# A helical minibinder against a winged helix-turn-helix regulator

The starting design was a 94-residue minibinder with four helices. It lay against a winged helix-turn-helix transcriptional regulator from Verrucomicrobiales, or possibly one domain of that protein.

Target: MAFAKTEQFDPEIIEMATFASALSHPARITLLKYLLDHPDCRCSELVDTLPLSQPSCSRHLAELRKAGLVEGSQMGNEVRYHLKSERIKRFCDAFHCTLNP

Starting design: GDGDEDEEEAEVRALMAQEVNGLAAFDDGEIYREARRRDPEGFRRYLAEFDELHDEFERALKSGDPRRMRRMLRRMMRLRRRFRRDFERARRRQ

Folding the sequences together gives this model.
């Protein structure tokens, strides 16, 4: 009796790995930590907080948005960013960890 | 199941939990600012290393290959542990 598990991961592992990939950078942890304390930040405020190049900071925000951990809202002529707290809490519960969202 | 594939998936799950828990400790913001202030060139090198590993990890994830994912997770853990160790040594000297 053989089951064909060799060609793919469990879907839950893939979803968890996507989340871990988004968090596997100190710059992204710093962004999340800042947003926890300062909700609805403008992009300019986030760039000033992280001593990264502009392209790197934009890339990290894009990775966090792609993973569903951060969303941007258009407010007037600016985009403001905030945490997707319920999603972060769900993954932290699954990994038995705490991020203070 | 049984066999090597289930064991490999279990190891990948364990390594992912370890990495997420290490990142979720969430003290890295202060280390981050201090590291840039003390050694901006070294800080940029560390970030470049993380960026390269992240690109490789995304490829490993898309491949669905547990051995490749395990290898990448271990490299990411080593980089995170090295970064934290270097910062803690610097703190203790003060």
């Amino acid at each position: 009796m053989a089951f064909a598990k060799t060609e793919q991961f469990d879907p839950e592992i893939i979803e968890m790995a996507t989340f871990a990939s988004a968090l596997s950078h100190p710059a992204r942890i710093t962004l999340l930590k800042y947003l926890l304390d300062h909700p609805d930040c403008r992009c300019s405020e986030l760039v000033d907080t992280l001593p990264l190049s502009q392209p790197s900071c934009s890339r990290h925000l894009a990775e966090l948005r792609k993973a569903g951990l951060v969303e941007g809202s258009q407010m007037g002529n600016e985009v403001r960013y905030h945490l997707k707290s319920e999603r972060i809490k769900r993954f932290c519960d699954a990994f038995h960890c705490t991020l203070n969202p | 199941g049984d066999g090597d594939e289930d064991e490999e998936e279990a190891e990948v799950r364990a390594l992912m939990a370890q990495e997420v828990n290490g990142l979720a400790a969430f003290d890295d913001g202060e280390i981050y600012r201090e590291a840039r202030r003390r050694d901006p060139e070294g800080f940029r090198r560390y970030l470049a290393e993380f960026d390269e590993l992240h690109d490789e990890f995304e490829r490993a994830l898309k491949s669905g290959d547990p051995r490749r994912m395990r290898r990448m997770l271990r490299r990411m853990m080593r980089l995170r542990r090295r970064f934290r160790r270097d910062f803690e040594r610097a703190r203790r000297r003060q």

Binder helix 1 ran along target I13, M16, A17 and A20 toward F95 and C97. Helix 2 lay over target P26, T30 and P51. Helix 3 met target S21, H25 and R59, while helix 4 touched target F9 and S24.

All structures and binding effects described here were inferred by computation, and none was observed experimentally. Each variant was built on, and compared with, the incumbent, meaning the best design up to that point. Residues belong to the binder unless labelled as the target's.

## Helix 3 and the following loop

The first variant, F57I with D65F, was expected to hurt badly. F57 had rested on target S21, and D65 had grazed target F9. The variant had no reliable pose, so its contacts could not show whether losing the ring or adding a hydrophobic loop residue mattered more.

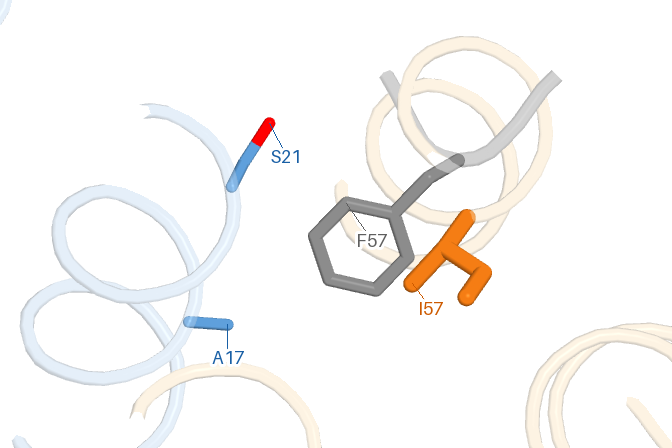
F57I near target A17 and S21, with the variant laid onto the earlier pose, the old side chain gray, the new one orange and target residues blue. These views use one predicted model apiece and draw its polar contacts as dashes; the text follows the consensus of the predictions, so the two can differ.

## The end of helix 1

A24I with D27S was expected to help greatly. A24 had only brushed target C97, T98 and L99, whereas isoleucine packed against target I29, C97 and L99, plausibly filling hydrophobic space beyond alanine's reach. In the next loop, S27 settled against target K33, which aspartate had hardly met. Neither edit could take sole credit, and both were carried forward.

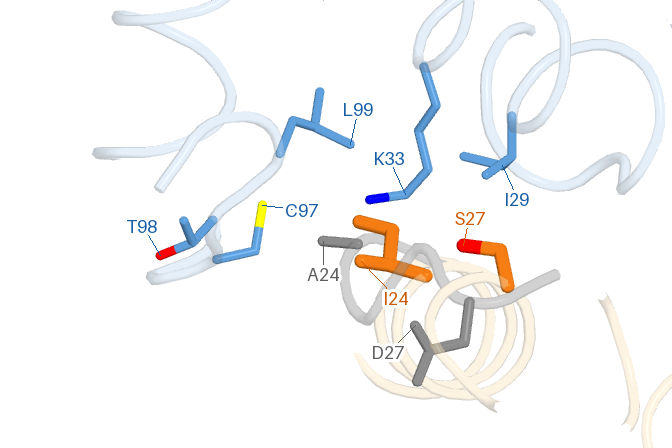
A24I and D27S with target I29, K33, C97, T98 and L99.

On its own, E19L was expected to help. Glutamate had made only glancing contact with target S24, while leucine packed against it. An uncharged side chain probably suited the spot because covering it costs less than stripping water from a carboxylate. This variant became the incumbent.

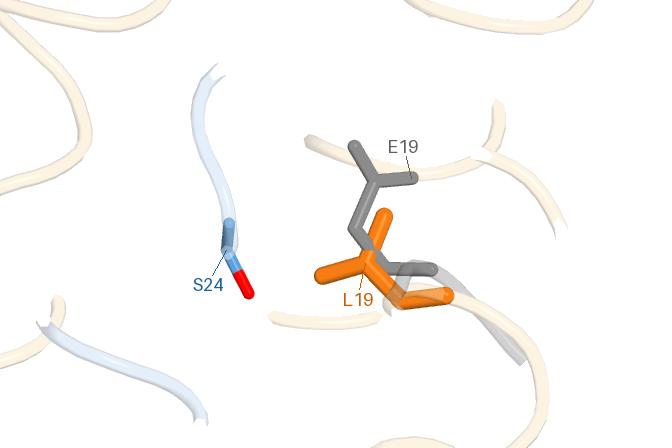
E19L beside target S24.

## Helix 3 and its neighbors

S63V and D65Y together were expected to hurt. Faint contacts with target E7 and F9 gave way to equally faint ones, V63 with target F3, A4 and T6, and Y65 with target F3. The larger side chains found little to hold, and helix 1 lost packing on target M16, A20 and F95.

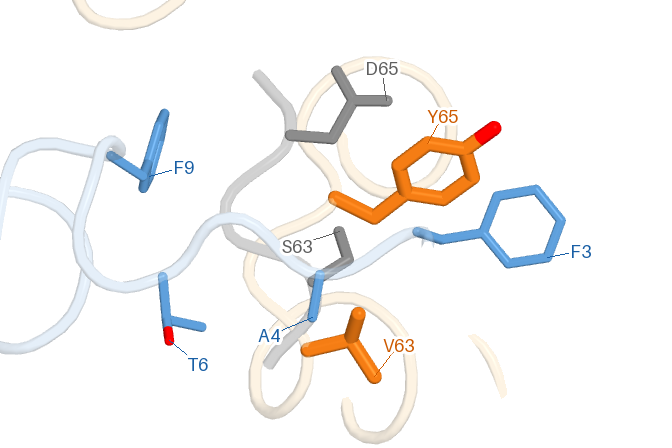
S63V and D65Y with target F3, A4, T6 and F9.

Pairing L47F with L61A was also expected to hurt. F47 kept leucine's packing on target H25 and P26 and its backbone hydrogen bond to target H25, and added target A27 and L52. A61, however, held target A17 but lost target F9, while V20 and I24 left target F91. Those losses may have outweighed the ring's wider reach.

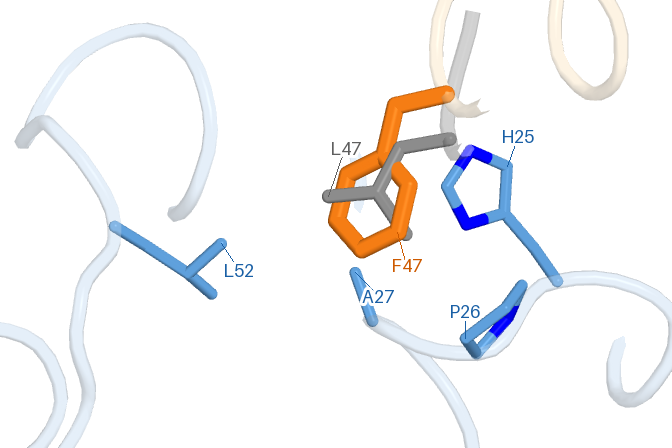
L47F with target H25, P26, A27 and L52.

I24S with L47M was expected to hurt severely. I24 had packed on target I29, F91 and L99, with a backbone hydrogen bond to target K33. Serine merely skimmed target T98, consistent with a small polar group leaving a hydrophobic patch uncovered. M47 kept target P26 but lost target H25, so both sites had changed.

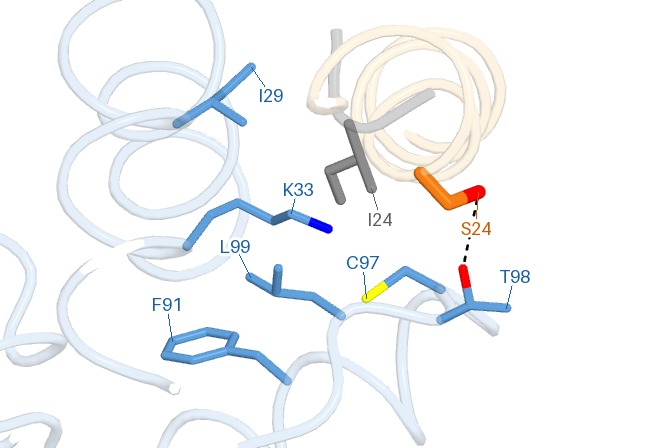
I24S with target I29, K33, F91, C97, T98 and L99.

The combination of L47V and F50Y was expected to hurt. Valine packed on target H25, A27 and L52, but without leucine's contact with target P26 or its backbone hydrogen bond. Y50 covered target H25 and P26 as phenylalanine had, gaining no evident partner for its hydroxyl. Farther away, L61 and M69 lost target F9.

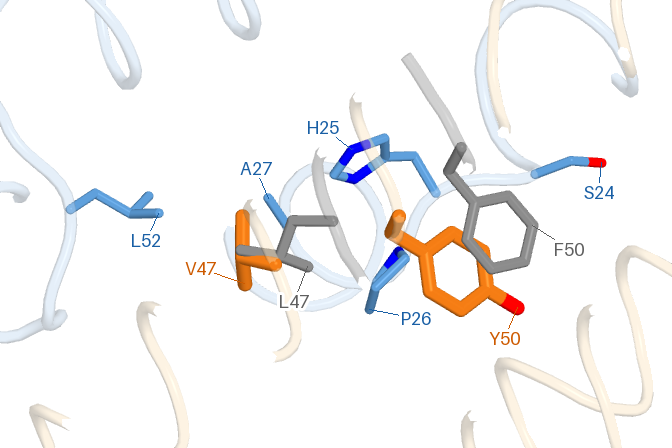
L47V and F50Y with target S24, H25, P26, A27 and L52.

## Helices 1 and 3 along the central surface

Adding two rings, L19F and L61F, was expected to hurt considerably. F19 still lay on target S24, but F61 kept only target A17, losing target F9. The pose shifted, and E9 and R13 came away from target I13. One or both rings may have been too bulky for the earlier fit.

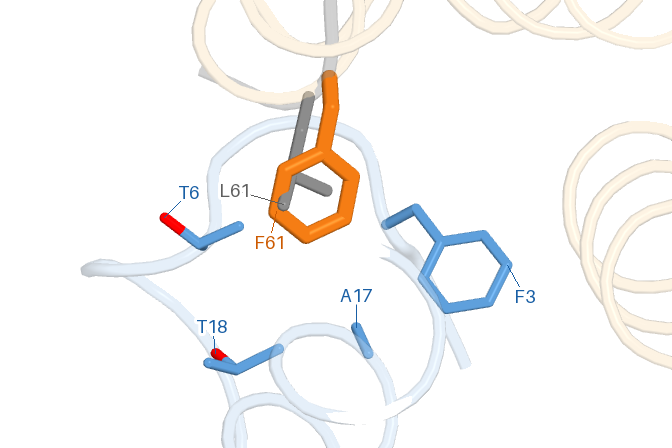
L61F with target F3, T6, A17 and T18, with the old binder laid onto the new pose.

M16V with F50Q was expected to hurt markedly. Valine retained target M16 and A20 but exchanged target A17 for F95. Glutamine only grazed target H25 and P26, where phenylalanine had packed. A flexible amide probably replaced the flat ring poorly, though the shorter side chain at position 16 could also have contributed.

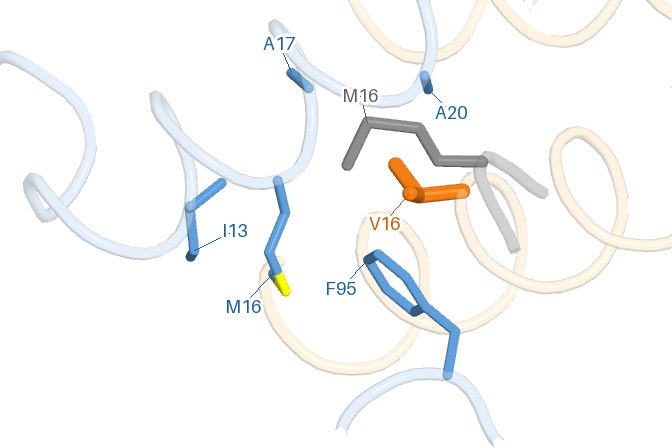
M16V with target I13, M16, A17, A20 and F95.

I24V and D51Y were expected to hurt a great deal. Valine shortened the side chain facing target I29, F91 and L99. Tyrosine removed the carboxylate that had hydrogen-bonded to target H25 and formed a salt bridge with target R59. No dependable pose emerged, leaving both explanations open.

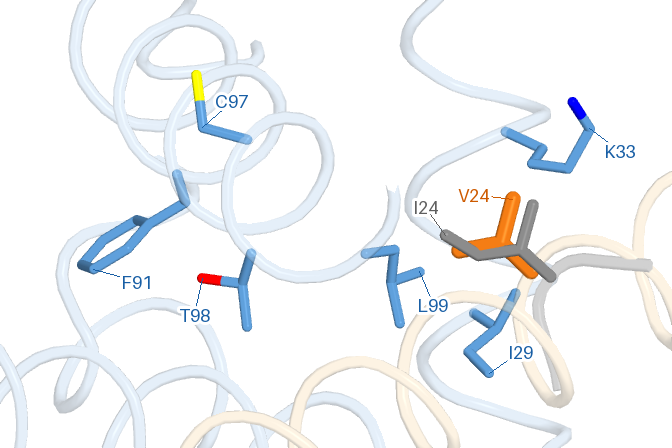
I24V with target I29, K33, F91, C97, T98 and L99.

A17K with V20M was likewise expected to hurt substantially. Alanine had scarcely reached target F95, whereas lysine packed on target M16 and F95 and hydrogen-bonded to target H96. M20 added target L23 and S24 to valine's partners, target A20, F91 and F95. These gains did not explain the result, although crowding or partial burial of the lysine charge was possible.

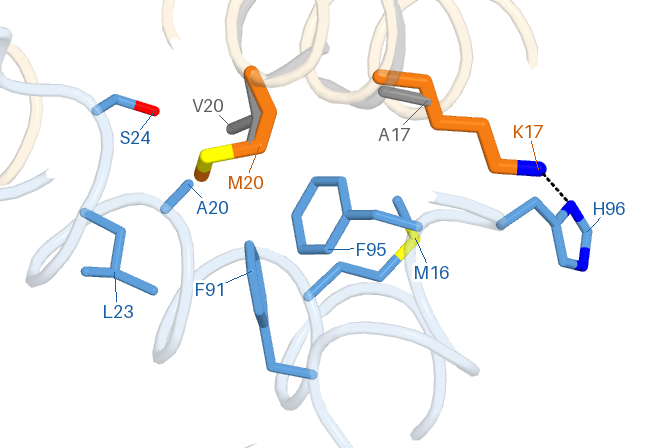
V20M and A17K with target M16, A20, L23, S24, F91, F95 and H96.

## Around target H25 and P26

G3E with F50W was expected to hurt. Position 3 made no lasting target contact before or after. Tryptophan added target S24 to the packing on target H25 and P26, but neighboring L47 lost both its packing and its hydrogen bond with target H25. The larger ring may have disturbed its neighbor.

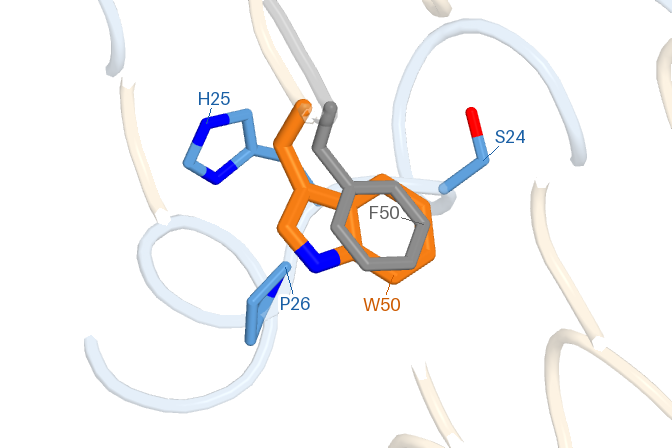
F50W with target S24, H25 and P26.

The next variant, Y32E with L47I, was expected to hurt too. Tyrosine in helix 2 had covered target A27, T30 and L52, while glutamate only brushed target P26 and T30, suggesting that a charged group suited this largely nonpolar surface poorly. I47 packed on target H25, P26 and L52 but, like the similarly branched valine, lacked the backbone hydrogen bond.

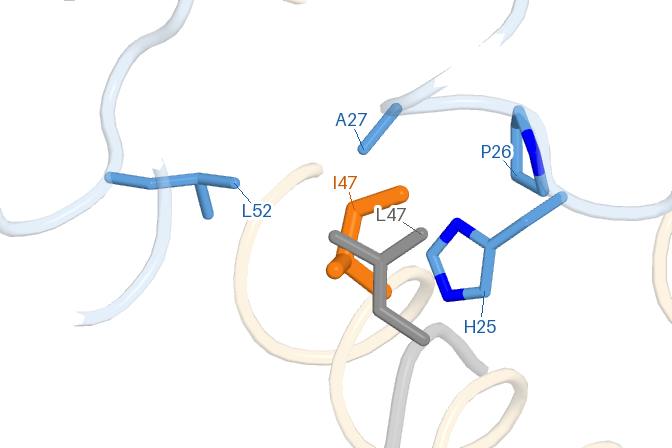
L47I with target H25, P26, A27 and L52.

G1W and D51E were expected to hurt heavily. Neither residue at position 1 held the target steadily. E51 kept the salt bridge to target R59 but packed on target H25 instead of hydrogen-bonding to it, and I24, F57 and L61 each lost a partner. The extra methylene may have spoiled the geometry despite preserving the charge.

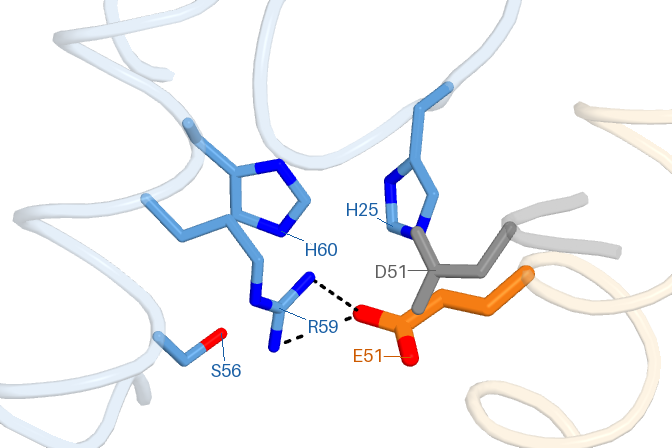
D51E with target H25, S56, R59 and H60.

## The flanks and helix 2

R36F with M69F was expected to make little difference, and the incumbent stayed. F36 packed on target P51 as arginine had, and F69 took over methionine's contact with target F9. Both sites appeared to accept a ring without clear benefit.

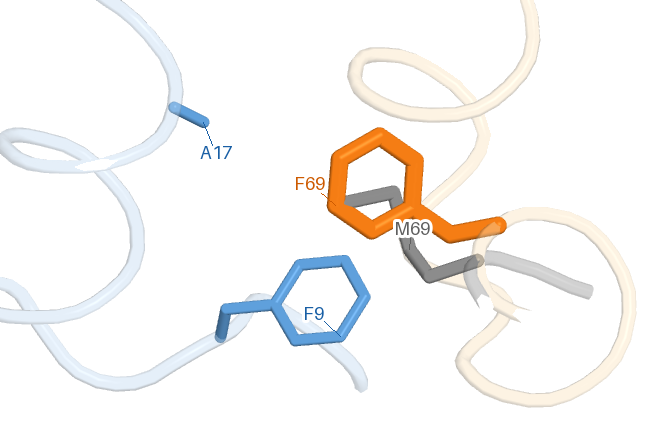
M69F with target F9 and A17.

M16F with Y32I was expected to hurt sharply. F16 kept target M16 and A17 but lost target A20. I32 made no persistent contact, probably falling short of the surface tyrosine had covered. L47 also came away from target H25, and I24 from target F91.

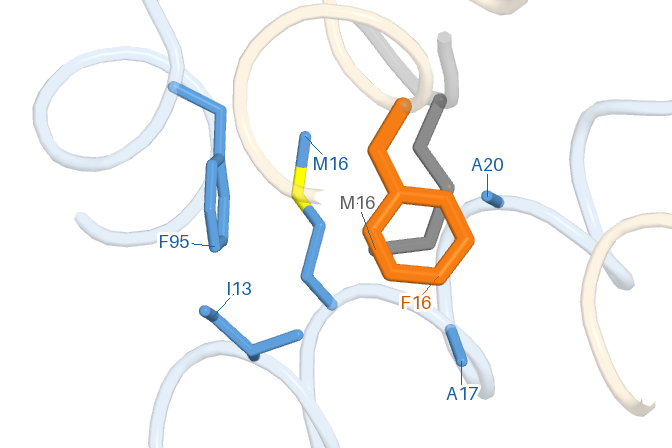
M16F with target I13, M16, A17, A20 and F95.

R33Y and R36K were expected to hurt by a wide margin. R33 had hydrogen-bonded to the backbone of target T49, whereas tyrosine packed on target L50 and P51 without that bond. K36 retained arginine's contact with target P51. The lost bond may have helped position helix 2, and L19 and L23 also lost packing, on target S24 and P26 respectively.

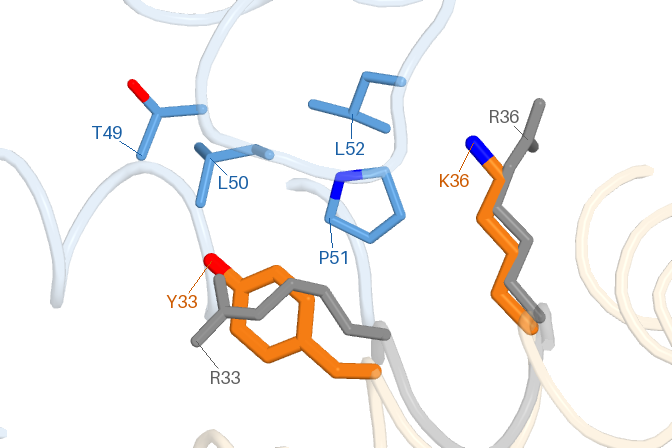
R33Y and R36K with target T49, L50, P51 and L52.

Y32M with L47M was expected to help, and it became the incumbent. M32 kept target A27 and T30 and traded target L52 for P26 and P51, perhaps because its flexible chain could fit between the prolines. M47 preserved leucine's packing on target H25 and P26 and the backbone hydrogen bond, while H54 gained a hydrogen bond to target E63. M47 had lost target H25 when paired with I24S, so its behavior evidently depended on context, and neither methionine could be credited alone.

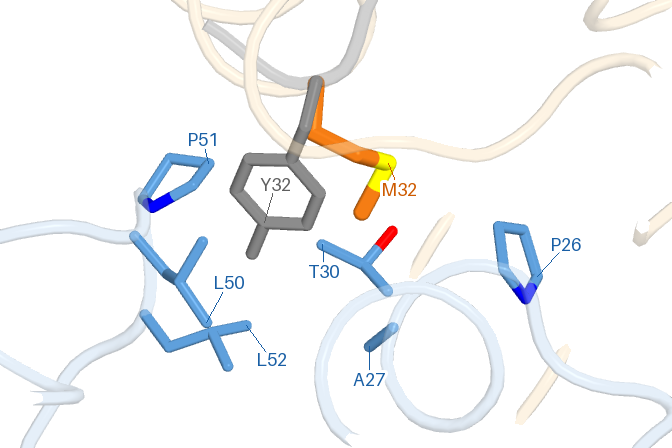
Y32M with target P26, A27, T30, L50, P51 and L52.

## The complete interface

That last variant was the best overall, carrying E19L, A24I, D27S, Y32M and L47M. Its interface was modelled with confidence, and it was expected to bind much better than the starting design.

Final design: GDGDEDEEEAEVRALMAQLVNGLIAFSDGEIMREARRRDPEGFRRYMAEFDELHDEFERALKSGDPRRMRRMLRRMMRLRRRFRRDFERARRRQ

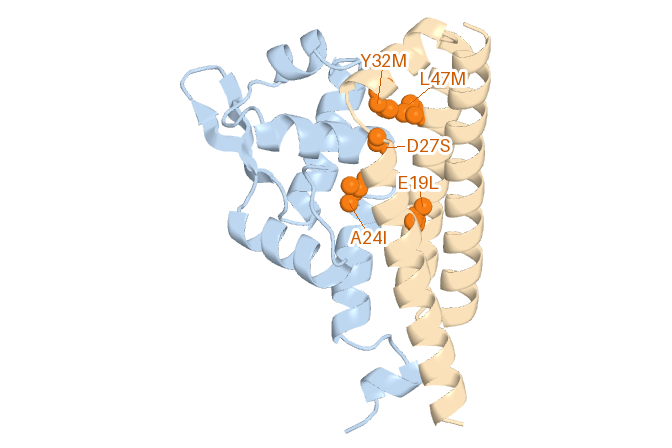
The final complex, with the target pale blue, the binder pale orange and side chains that differ from the start as orange spheres.

## What the target wants

On helix 1, the predictions favored fitted hydrophobic side chains: M16 and V20 over target A20 and its surroundings, L19 against target S24, and I24 reaching target I29, F91, C97 and L99. Small S27 lay beside target K33. Only the leucine at position 19 was tested alone, so the other preferences rested on paired edits and their contacts.

Around target H25 and P26, they favored M32, leucine or methionine at 47, and F50. The preferred polar contacts were R33 to the backbone of target T49 and the short acid D51 to target H25 and R59. H54 hydrogen-bonded to target S21, R28 and E63, though it was never varied. F57 and L61 covered target A17, while positions 36 and 69 appeared more permissive.

The predictions argued against shrinking position 24, polar replacements at 32 or 50, branching next to the backbone at 47, lengthening D51 and adding bulk at already fitted sites. Extra contacts alone were a poor guide, as several variants that gained them were still expected to bind less well.